# Editing a minibinder against a Bacillales DUF4440 domain-containing protein

Target sequence: MDETIIIACEERLRSAMLSSNVEVLDELIADDLIFVNQFGQILSKEIDLEAHRSGNLKITEIDILDQRIRLFDMLAVTVTRVTLTGIFGTPFEGEFCYTRVWECRIGKWKIVSGHCSSVA

Starting 82-residue binder: MSKQAREFLDFLLELGREDLENVIKMPDGEPFISSFFLGASIFVDIFAKAAGVSEETKKEMKRRLEEAKQEYLQKIREYQAQ

Predicted structure:
């Protein structure tokens, strides 16, 4: 298993988030995604796609501060600390830590779970 | 517990250590800790399915996560009592 593939997946995700490319997000995110935000709320794939599709979420900048990758056979865990700038109803800016679990499904890597925290 | 399961659990516990320690002194530290361990518990579910670990191993991993969570919550209570 090659970290290079996961790095490419994370960059493809970053680009899709910046452009609100719902088609690419749909490809990268598993239908059974469970995402936990910093408030303990469980978010689904459809909630995420709709935020982009509706324009309610607009991410204008994602600067990667640090990224770690750990491989576990058919799983990869990424920990990506970023500075995010955007609008989600109202303007926001902050430092966030995203933990994502990627799973290889039928030769394609998909995000199956994640957690976001706002950290100092 | 198998080596693979122990490595994954150790990774999850180290993953958040610095941030979890930093929030002990913050007014909203409990929600942060609860959110982190909810996410970690879900990561264990995914790992157990993908790696084919037994229900007994999965339950032990979750028990260890709950123990760690309670240790951080206790640190918050001790800090606030000072």
């Amino acid at each position: 298993m090659d970290e290079t593939i996961i790095i490419a997946c994370e960059e493809r995700l970053r680009s899709a988030m910046l452009s609100s490319n719902v088609e690419v997000l749909d490809e990268l995110i598993a239908d059974d995604l469970i995402f936990v935000n910093q408030f303990g709320q469980i978010l689904s794939k459809e909630i995420d796609l709709e935020a982009h599709r509706s324009g309610n979420l607009k991410i204008t900048e994602i600067d990667i501060l640090d990224q770690r990758i750990r491989l576990f056979d058919m799983l990869a865990v990424t920990v990506t600390r970023v500075t995010l700038t955007g609008i989600f109803g109202t303007p926001f800016e902050g430092e966030f830590c995203y933990t994502r679990v990627w799973e290889c499904r039928i030769g394609k890597w998909k995000i199956v779970s994640g957690h976001c925290s706002s950290v100092a | 517990m198998s080596k693979q399961a122990r490595e994954f659990l150790d990774f999850l516990l180290e993953l958040g250590r610095e941030d979890l320690e930093n929030v002990i002194k913050m007014p909203d530290g409990e929600p942060f800790i609860s959110s982190f361990f909810l996410g970690a518990s879900i990561f264990v579910d995914i790992f157990a399915k993908a790696a084919g670990v037994s229900e007994e191993t999965k339950k032990e991993m979750k028990r260890r996560l709950e123990e760690a969570k309670q240790e951080y919550l206790q640190k918050i209570r001790e800090y606030q009592a000072q």

The site consists mostly of target strands and adjoining loops. The binder's first helix lies along target R70, F72, V77, V79 and R81, and its second covers target I34, V36, L75, V101 and H115. All structures and binding effects here are computed, not measured.

## Step 1: Q4K/F8V/I42Y/A50D

Q: Does Q4K/F8V/I42Y/A50D tend to improve or spoil predicted binding?

A: It tends to spoil it badly, leaving no reliable pose. The original residues meet target D73, F72, I34 and L75, respectively. Shrinking F8, enlarging binder I42 or placing a charge beside target L75 could each hurt, but their effects cannot be separated.

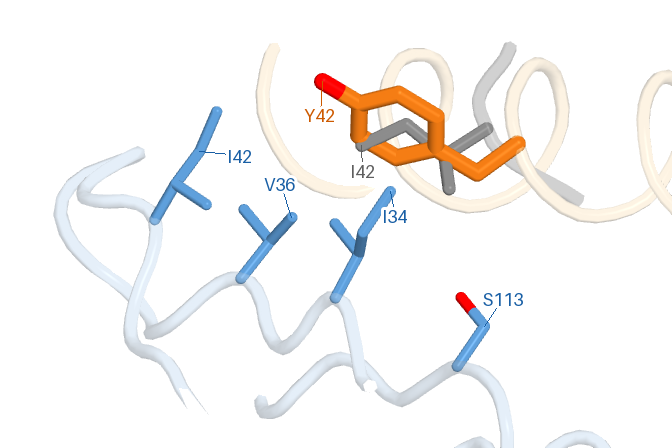
I42Y near target I34, V36 and S113, with the old side chain gray, the new one orange and target residues blue. Throughout, dashed lines are the polar contacts of just the one model drawn; the text counts only contacts that most of the models share.

## Step 2: D19K

Q: Is D19K expected to enhance or reduce affinity?

A: It is expected to enhance it, and the edit is kept. In helix 1, D19 forms a salt bridge with target R81 and touches V119, whereas K19 hydrogen-bonds to target S117. Binder E18 gains a salt bridge with target R68, though binder F32 leaves S117. The longer reach and new pairing probably outweigh the losses.

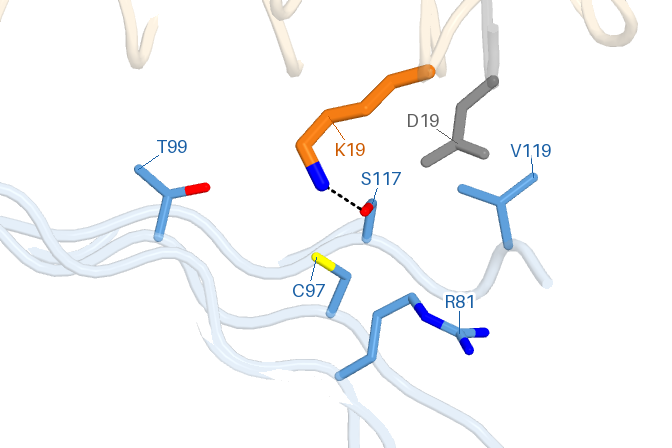
D19K with target R81, S117 and V119.

## Step 3: F47V

Q: I need a binder at least as good as the best design so far. Is F47V predicted to clear that bar?

A: No, it falls far short. Valine still touches target L75 from helix 2, but binder I46 loses that contact, and a new bond from K19 to target T99 does not compensate. The aromatic ring may supply bulk that supports this hydrophobic patch.

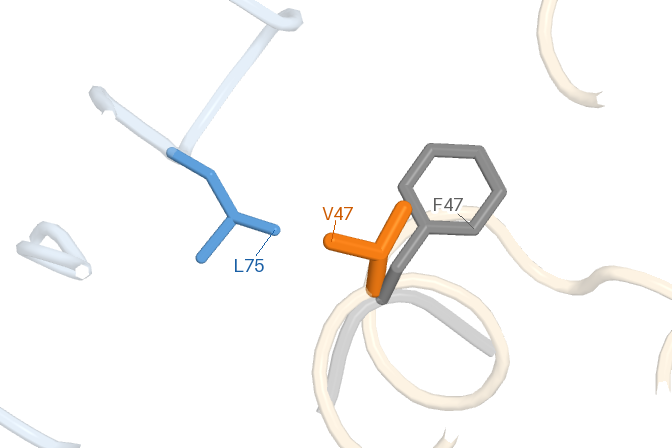
F47V beside target L75.

## Step 4: F8P

Q: Is predicted binding increased, decreased or unchanged by F8P?

A: Decreased. Proline still meets target F72, and some contacts appear elsewhere, but binder Q4 and S35 lose hydrogen bonds to target D73 and N37. Proline lacks a backbone NH and probably distorts helix 1.

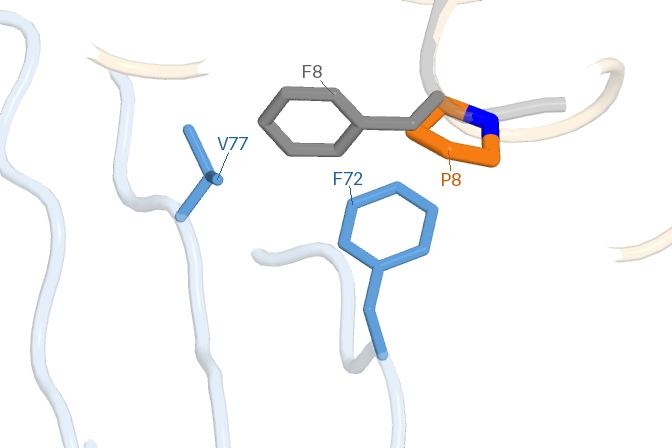
F8P with target F72 and V77.

## Step 5: F11Y

Q: Could you tell me whether F11Y tends to improve or spoil modelled binding?

A: It seems to do neither, so it is set aside. Either ring rests against target R70, F72 and V77, while binder L15 slips off target T99. The added hydroxyl shows no new bond, suggesting that the ring does the work.

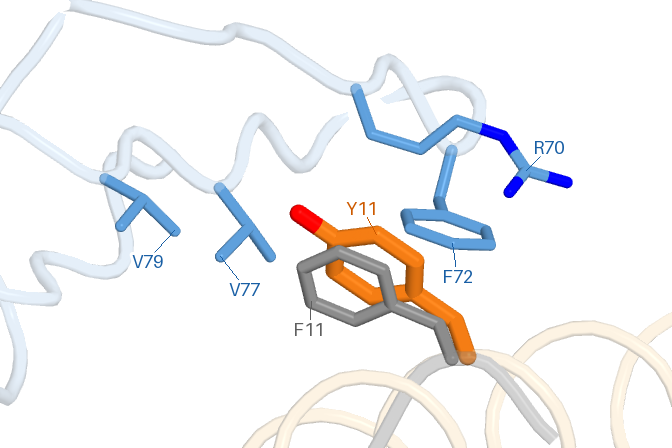
F11Y among target R70, F72, V77 and V79.

## Step 6: I42V

Q: Is I42V expected to be affinity-enhancing or affinity-reducing?

A: Neither. Valine preserves the contact from helix 2 to target I34, so the extra carbon of isoleucine appears dispensable.

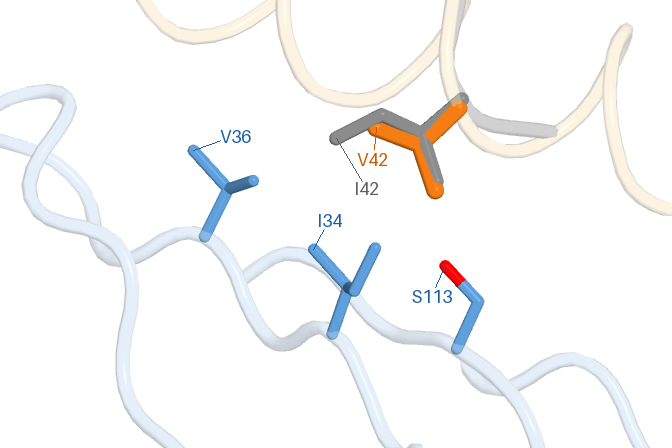
Binder I42V near target I34, V36 and S113.

## Step 7: E7D

Q: Is E7D predicted to be at least as good as the best design so far?

A: Yes, it matches it. Binder E7 only grazes target F72, and D7 brushes R70 and F72. Shortening a peripheral acid probably changes little.

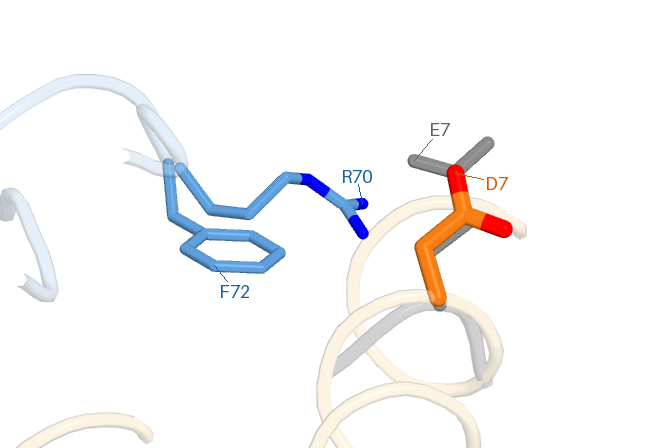
E7D near target R70 and F72.

## Step 8: A50S

Q: How would you classify the predicted effect of A50S on binding?

A: Essentially unchanged. Serine is small enough to sit against target L75 as alanine does. Binder Q4 loses its hydrogen bond to target D73 at no evident cost.

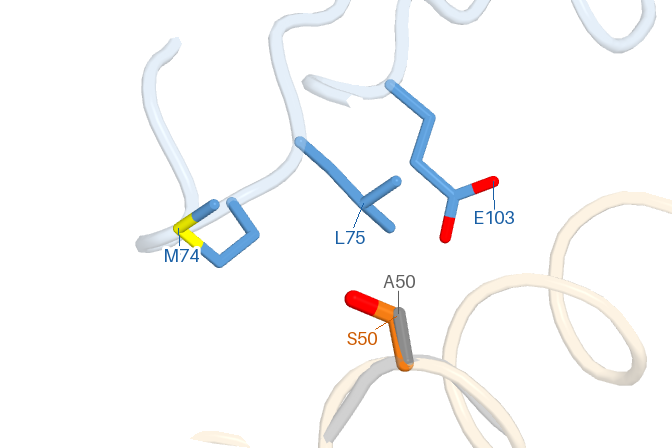
A50S with target M74, L75 and E103.

## Step 9: F11Y/N22D/P31I/S34A

Q: Does F11Y/N22D/P31I/S34A tend to improve or spoil predicted binding?

A: It tends to improve it, and all four edits are carried forward. Binder N22 and P31 have no stable target contacts. D22 now forms a salt bridge with target R81, touches V119 and makes a backbone-to-backbone hydrogen bond with A120, while I31 meets target F39. The binder's loop residue M26 also settles against target S118, V119 and A120.

Y11 keeps the old ring contacts, and binder position 34 has no lasting contact before or after. Since F11Y alone is neutral, the new charge pairing and hydrophobic cover are plausible causes, though neither is tested separately.

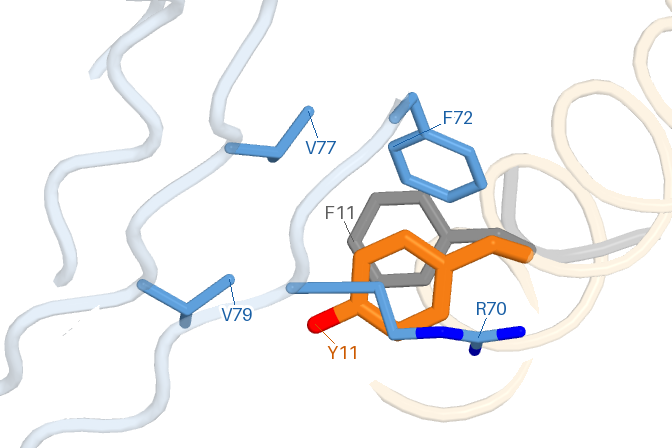
F11Y with target R70, F72, V77 and V79.

## Step 10: S35Q

Q: Should we expect S35Q to enhance or reduce affinity?

A: Expect it to reduce affinity. From helix 2, S35 hydrogen-bonds to target H115 and the backbone of Q38, whereas glutamine only skims that region. Binder I31 loses target F39, and D22 loses V119 and A120. The longer side chain probably fits poorly where serine sits close.

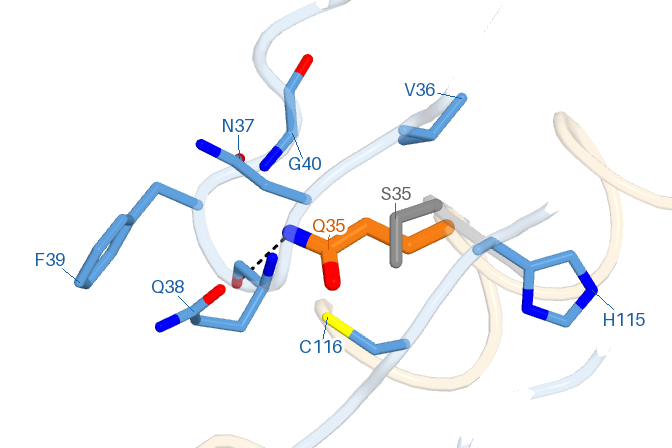
S35Q near target N37, Q38, F39 and H115.

## Step 11: Q4A

Q: Does Q4A, as modelled, hold its own against the best design so far?

A: Yes, it matches it. Alanine gives up the hydrogen bond to target D73, while binder F32 regains target S117. As in step 8, this bond from the start of helix 1 looks optional.

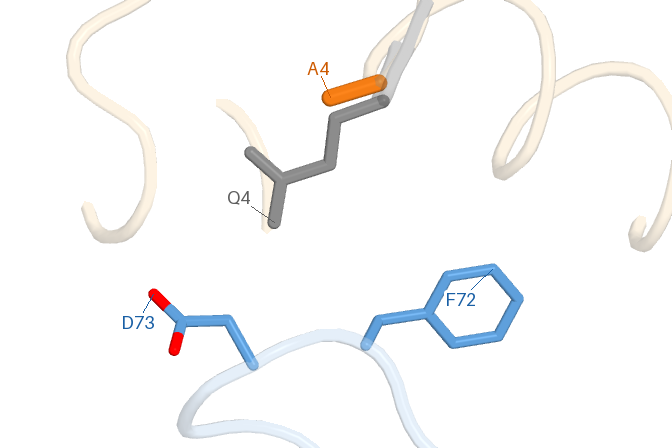
Q4A near target F72 and D73.

## Step 12: A50L

Q: Classify computed binding with A50L as increased, decreased or unchanged.

A: Unchanged. Leucine keeps target L75 and reaches E103, but binder I46 loses target S113. There seems to be room for bulk here but little reward.

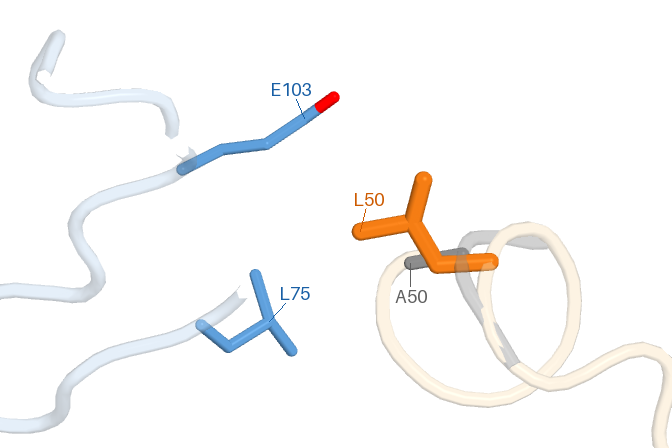
A50L with target L75 and E103.

## Step 13: F8Y/E18W/D28W/I46Y

Q: Would F8Y/E18W/D28W/I46Y tend to improve or spoil modelled binding?

A: It tends to spoil it. Y8 keeps target F72, and W28 leans on target F39 from the binder's loop. Y46 hydrogen-bonds to the backbone of target D32 and V112 but leaves L75. W18 trades the salt bridge with target R68 for packing, and binder D22 loses its bond to A120. These losses may outweigh the added aromatic surface, but no single edit can be blamed.

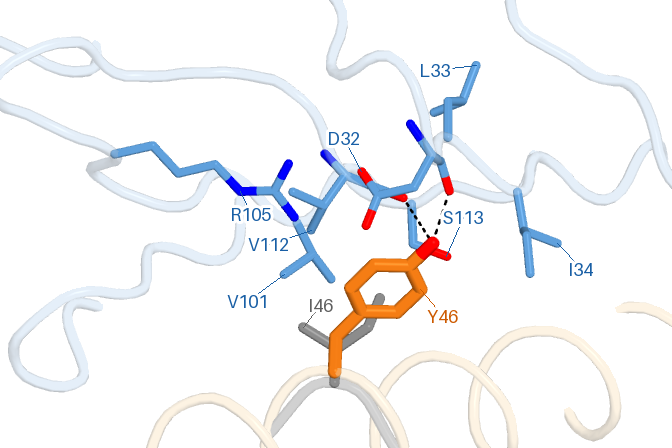
I46Y near target D32, V112 and S113.

## Step 14: F8M/D22E/S35N/G39A

Q: Is F8M/D22E/S35N/G39A expected to be affinity-enhancing or affinity-reducing?

A: It is expected to be strongly reducing. M8 retains target F72, but E22 loses the links to target R81 and A120 despite keeping its charge. N35 holds the target Q38 backbone but loses H115, while A39 presses on target V36 and H115. Binder I31 leaves target F39. Together, the larger side chains may crowd a close fit.

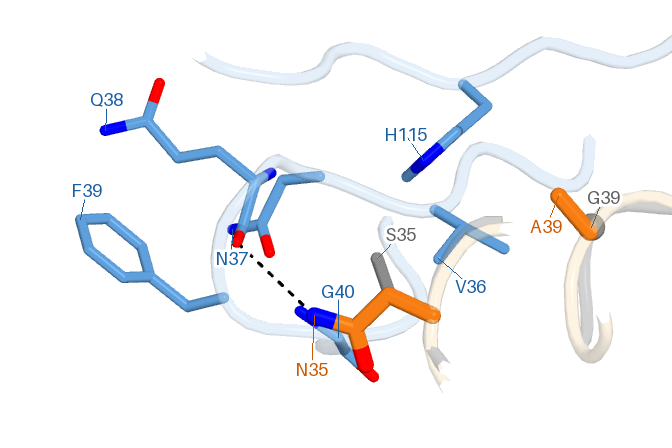
S35N/G39A near target V36, Q38, G40 and H115.

## Step 15: F8M/E18N/F32S/S35Q

Q: The best design so far sets the bar. Is F8M/E18N/F32S/S35Q predicted to clear it?

A: No, it falls far short. M8 still meets target F72, but N18 loses the R68 salt bridge, and S32 loses target Q38 and F39. Q35 rests on target V36 and G40 without serine's hydrogen bonds. S35Q is already unfavorable alone, and stripping away a charge and a ring probably compounds the loss.

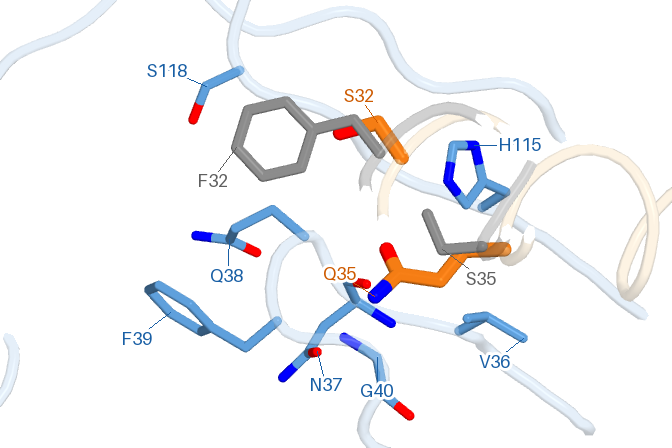
S35Q/F32S near target Q38, F39, G40 and H115.

## Step 16: F8L/E18K/F47K/A50L

Q: Does F8L/E18K/F47K/A50L leave predicted binding increased, decreased or unchanged?

A: Sharply decreased, with no dependable pose. A50L is tolerated alone, so suspicion falls on the others. K18 could repel target R68, K47 brings charge to hydrophobic target L75, and L8 removes the ring beside target F72.

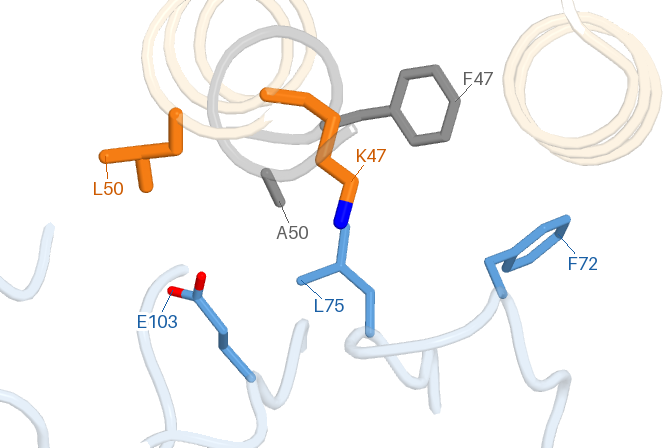
A50L/F47K laid onto the earlier design's pose, with target F72, L75 and E103.

## Step 17: K19Q/D28K/F32M/I42A

Q: Please tell me whether K19Q/D28K/F32M/I42A tends to improve or spoil computed binding.

A: It seems to do neither. Q19 keeps the hydrogen bond to target S117, suggesting that reach matters more than positive charge. K28 remains peripheral, M32 keeps target Q38 but loses F39, and A42 only brushes target I34 and S113. Binder S35 and F36 lose their bonds to target H115, perhaps offset by a new one from S35 to the target G40 backbone.

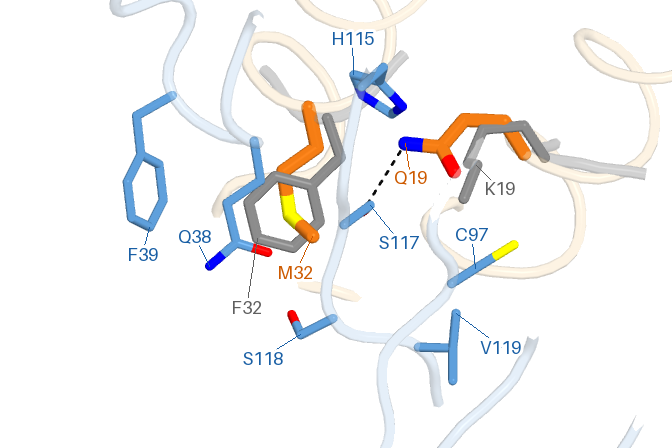
F32M/K19Q with target Q38, F39 and S117.

## Step 18: F8T/E14Y/S35K/L38F

Q: Is F8T/E14Y/S35K/L38F expected to enhance or reduce affinity?

A: It is expected to reduce it greatly, and no convincing pose emerges. Binder E14 only grazes target R68, but F8 covers target F72, S35 bonds to Q38 and H115, and L38 lies on V36 and G40. A long lysine at 35 is a plausible culprit given step 10, though the edits are not separable.

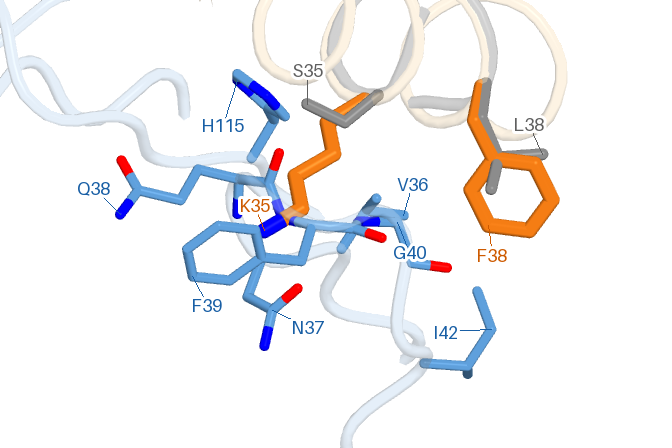
S35K/L38F laid onto the earlier design's pose, with target V36, Q38, G40 and H115.

## Step 19: L38I

Q: Is L38I predicted to do at least as well as the best design so far?

A: Yes, it matches it, and is not adopted. Isoleucine keeps target V36 but loses G40, so either aliphatic shape appears adequate at this helix 2 position.

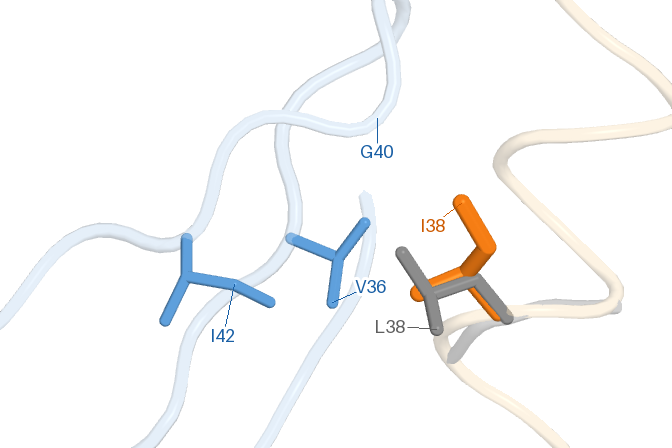
L38I near target V36, G40 and I42.

## The resulting design

The best overall design comes from step 9 and carries F11Y/D19K/N22D/P31I/S34A. It is predicted to bind far better than the starting design, and its modelled interface is confident.

Final sequence: MSKQAREFLDYLLELGREKLEDVIKMPDGEIFIASFFLGASIFVDIFAKAAGVSEETKKEMKRRLEEAKQEYLQKIREYQAQ

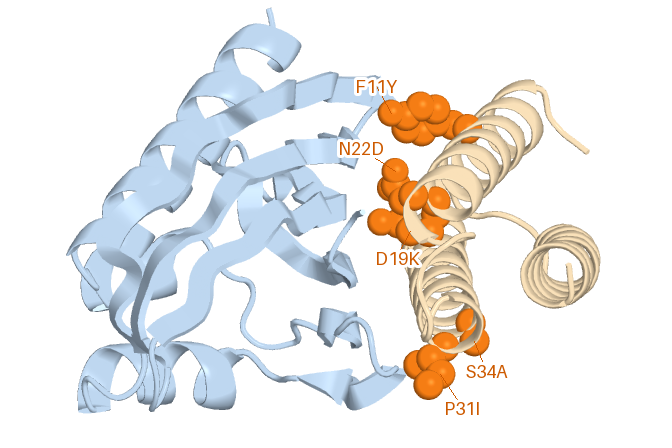
The whole final complex, with the target pale blue, the binder pale orange and side chains that differ from the start as orange spheres.

## What this target wants

The predictions favor a hydrophobic core. Binder F8 and an aromatic residue at 11 cover target F72, L15 meets V79, F43 lies on T99 and V101, and I46 and a bulky F47 cover L75. Binder F36 and an aliphatic residue at 38 sit on target H115 and V36.

Around that core, they favor a long hydrogen-bonding side chain at binder position 19 for target S117, and a small serine at 35 beside target Q38. The best design also pairs E18 with target R68 and D22 with R81, and lays M26 on target S118 to A120 and I31 on F39, although these contributions are not isolated.

Binder positions 4, 7, 42 and 50 tolerate the modest single edits tried. The predictions argue against proline at 8, valine at 47 and glutamine at 35. Less certainly, since the evidence comes from combined edits, they also argue against removing the acid at 18, lengthening the one at 22 or placing charge against target L75.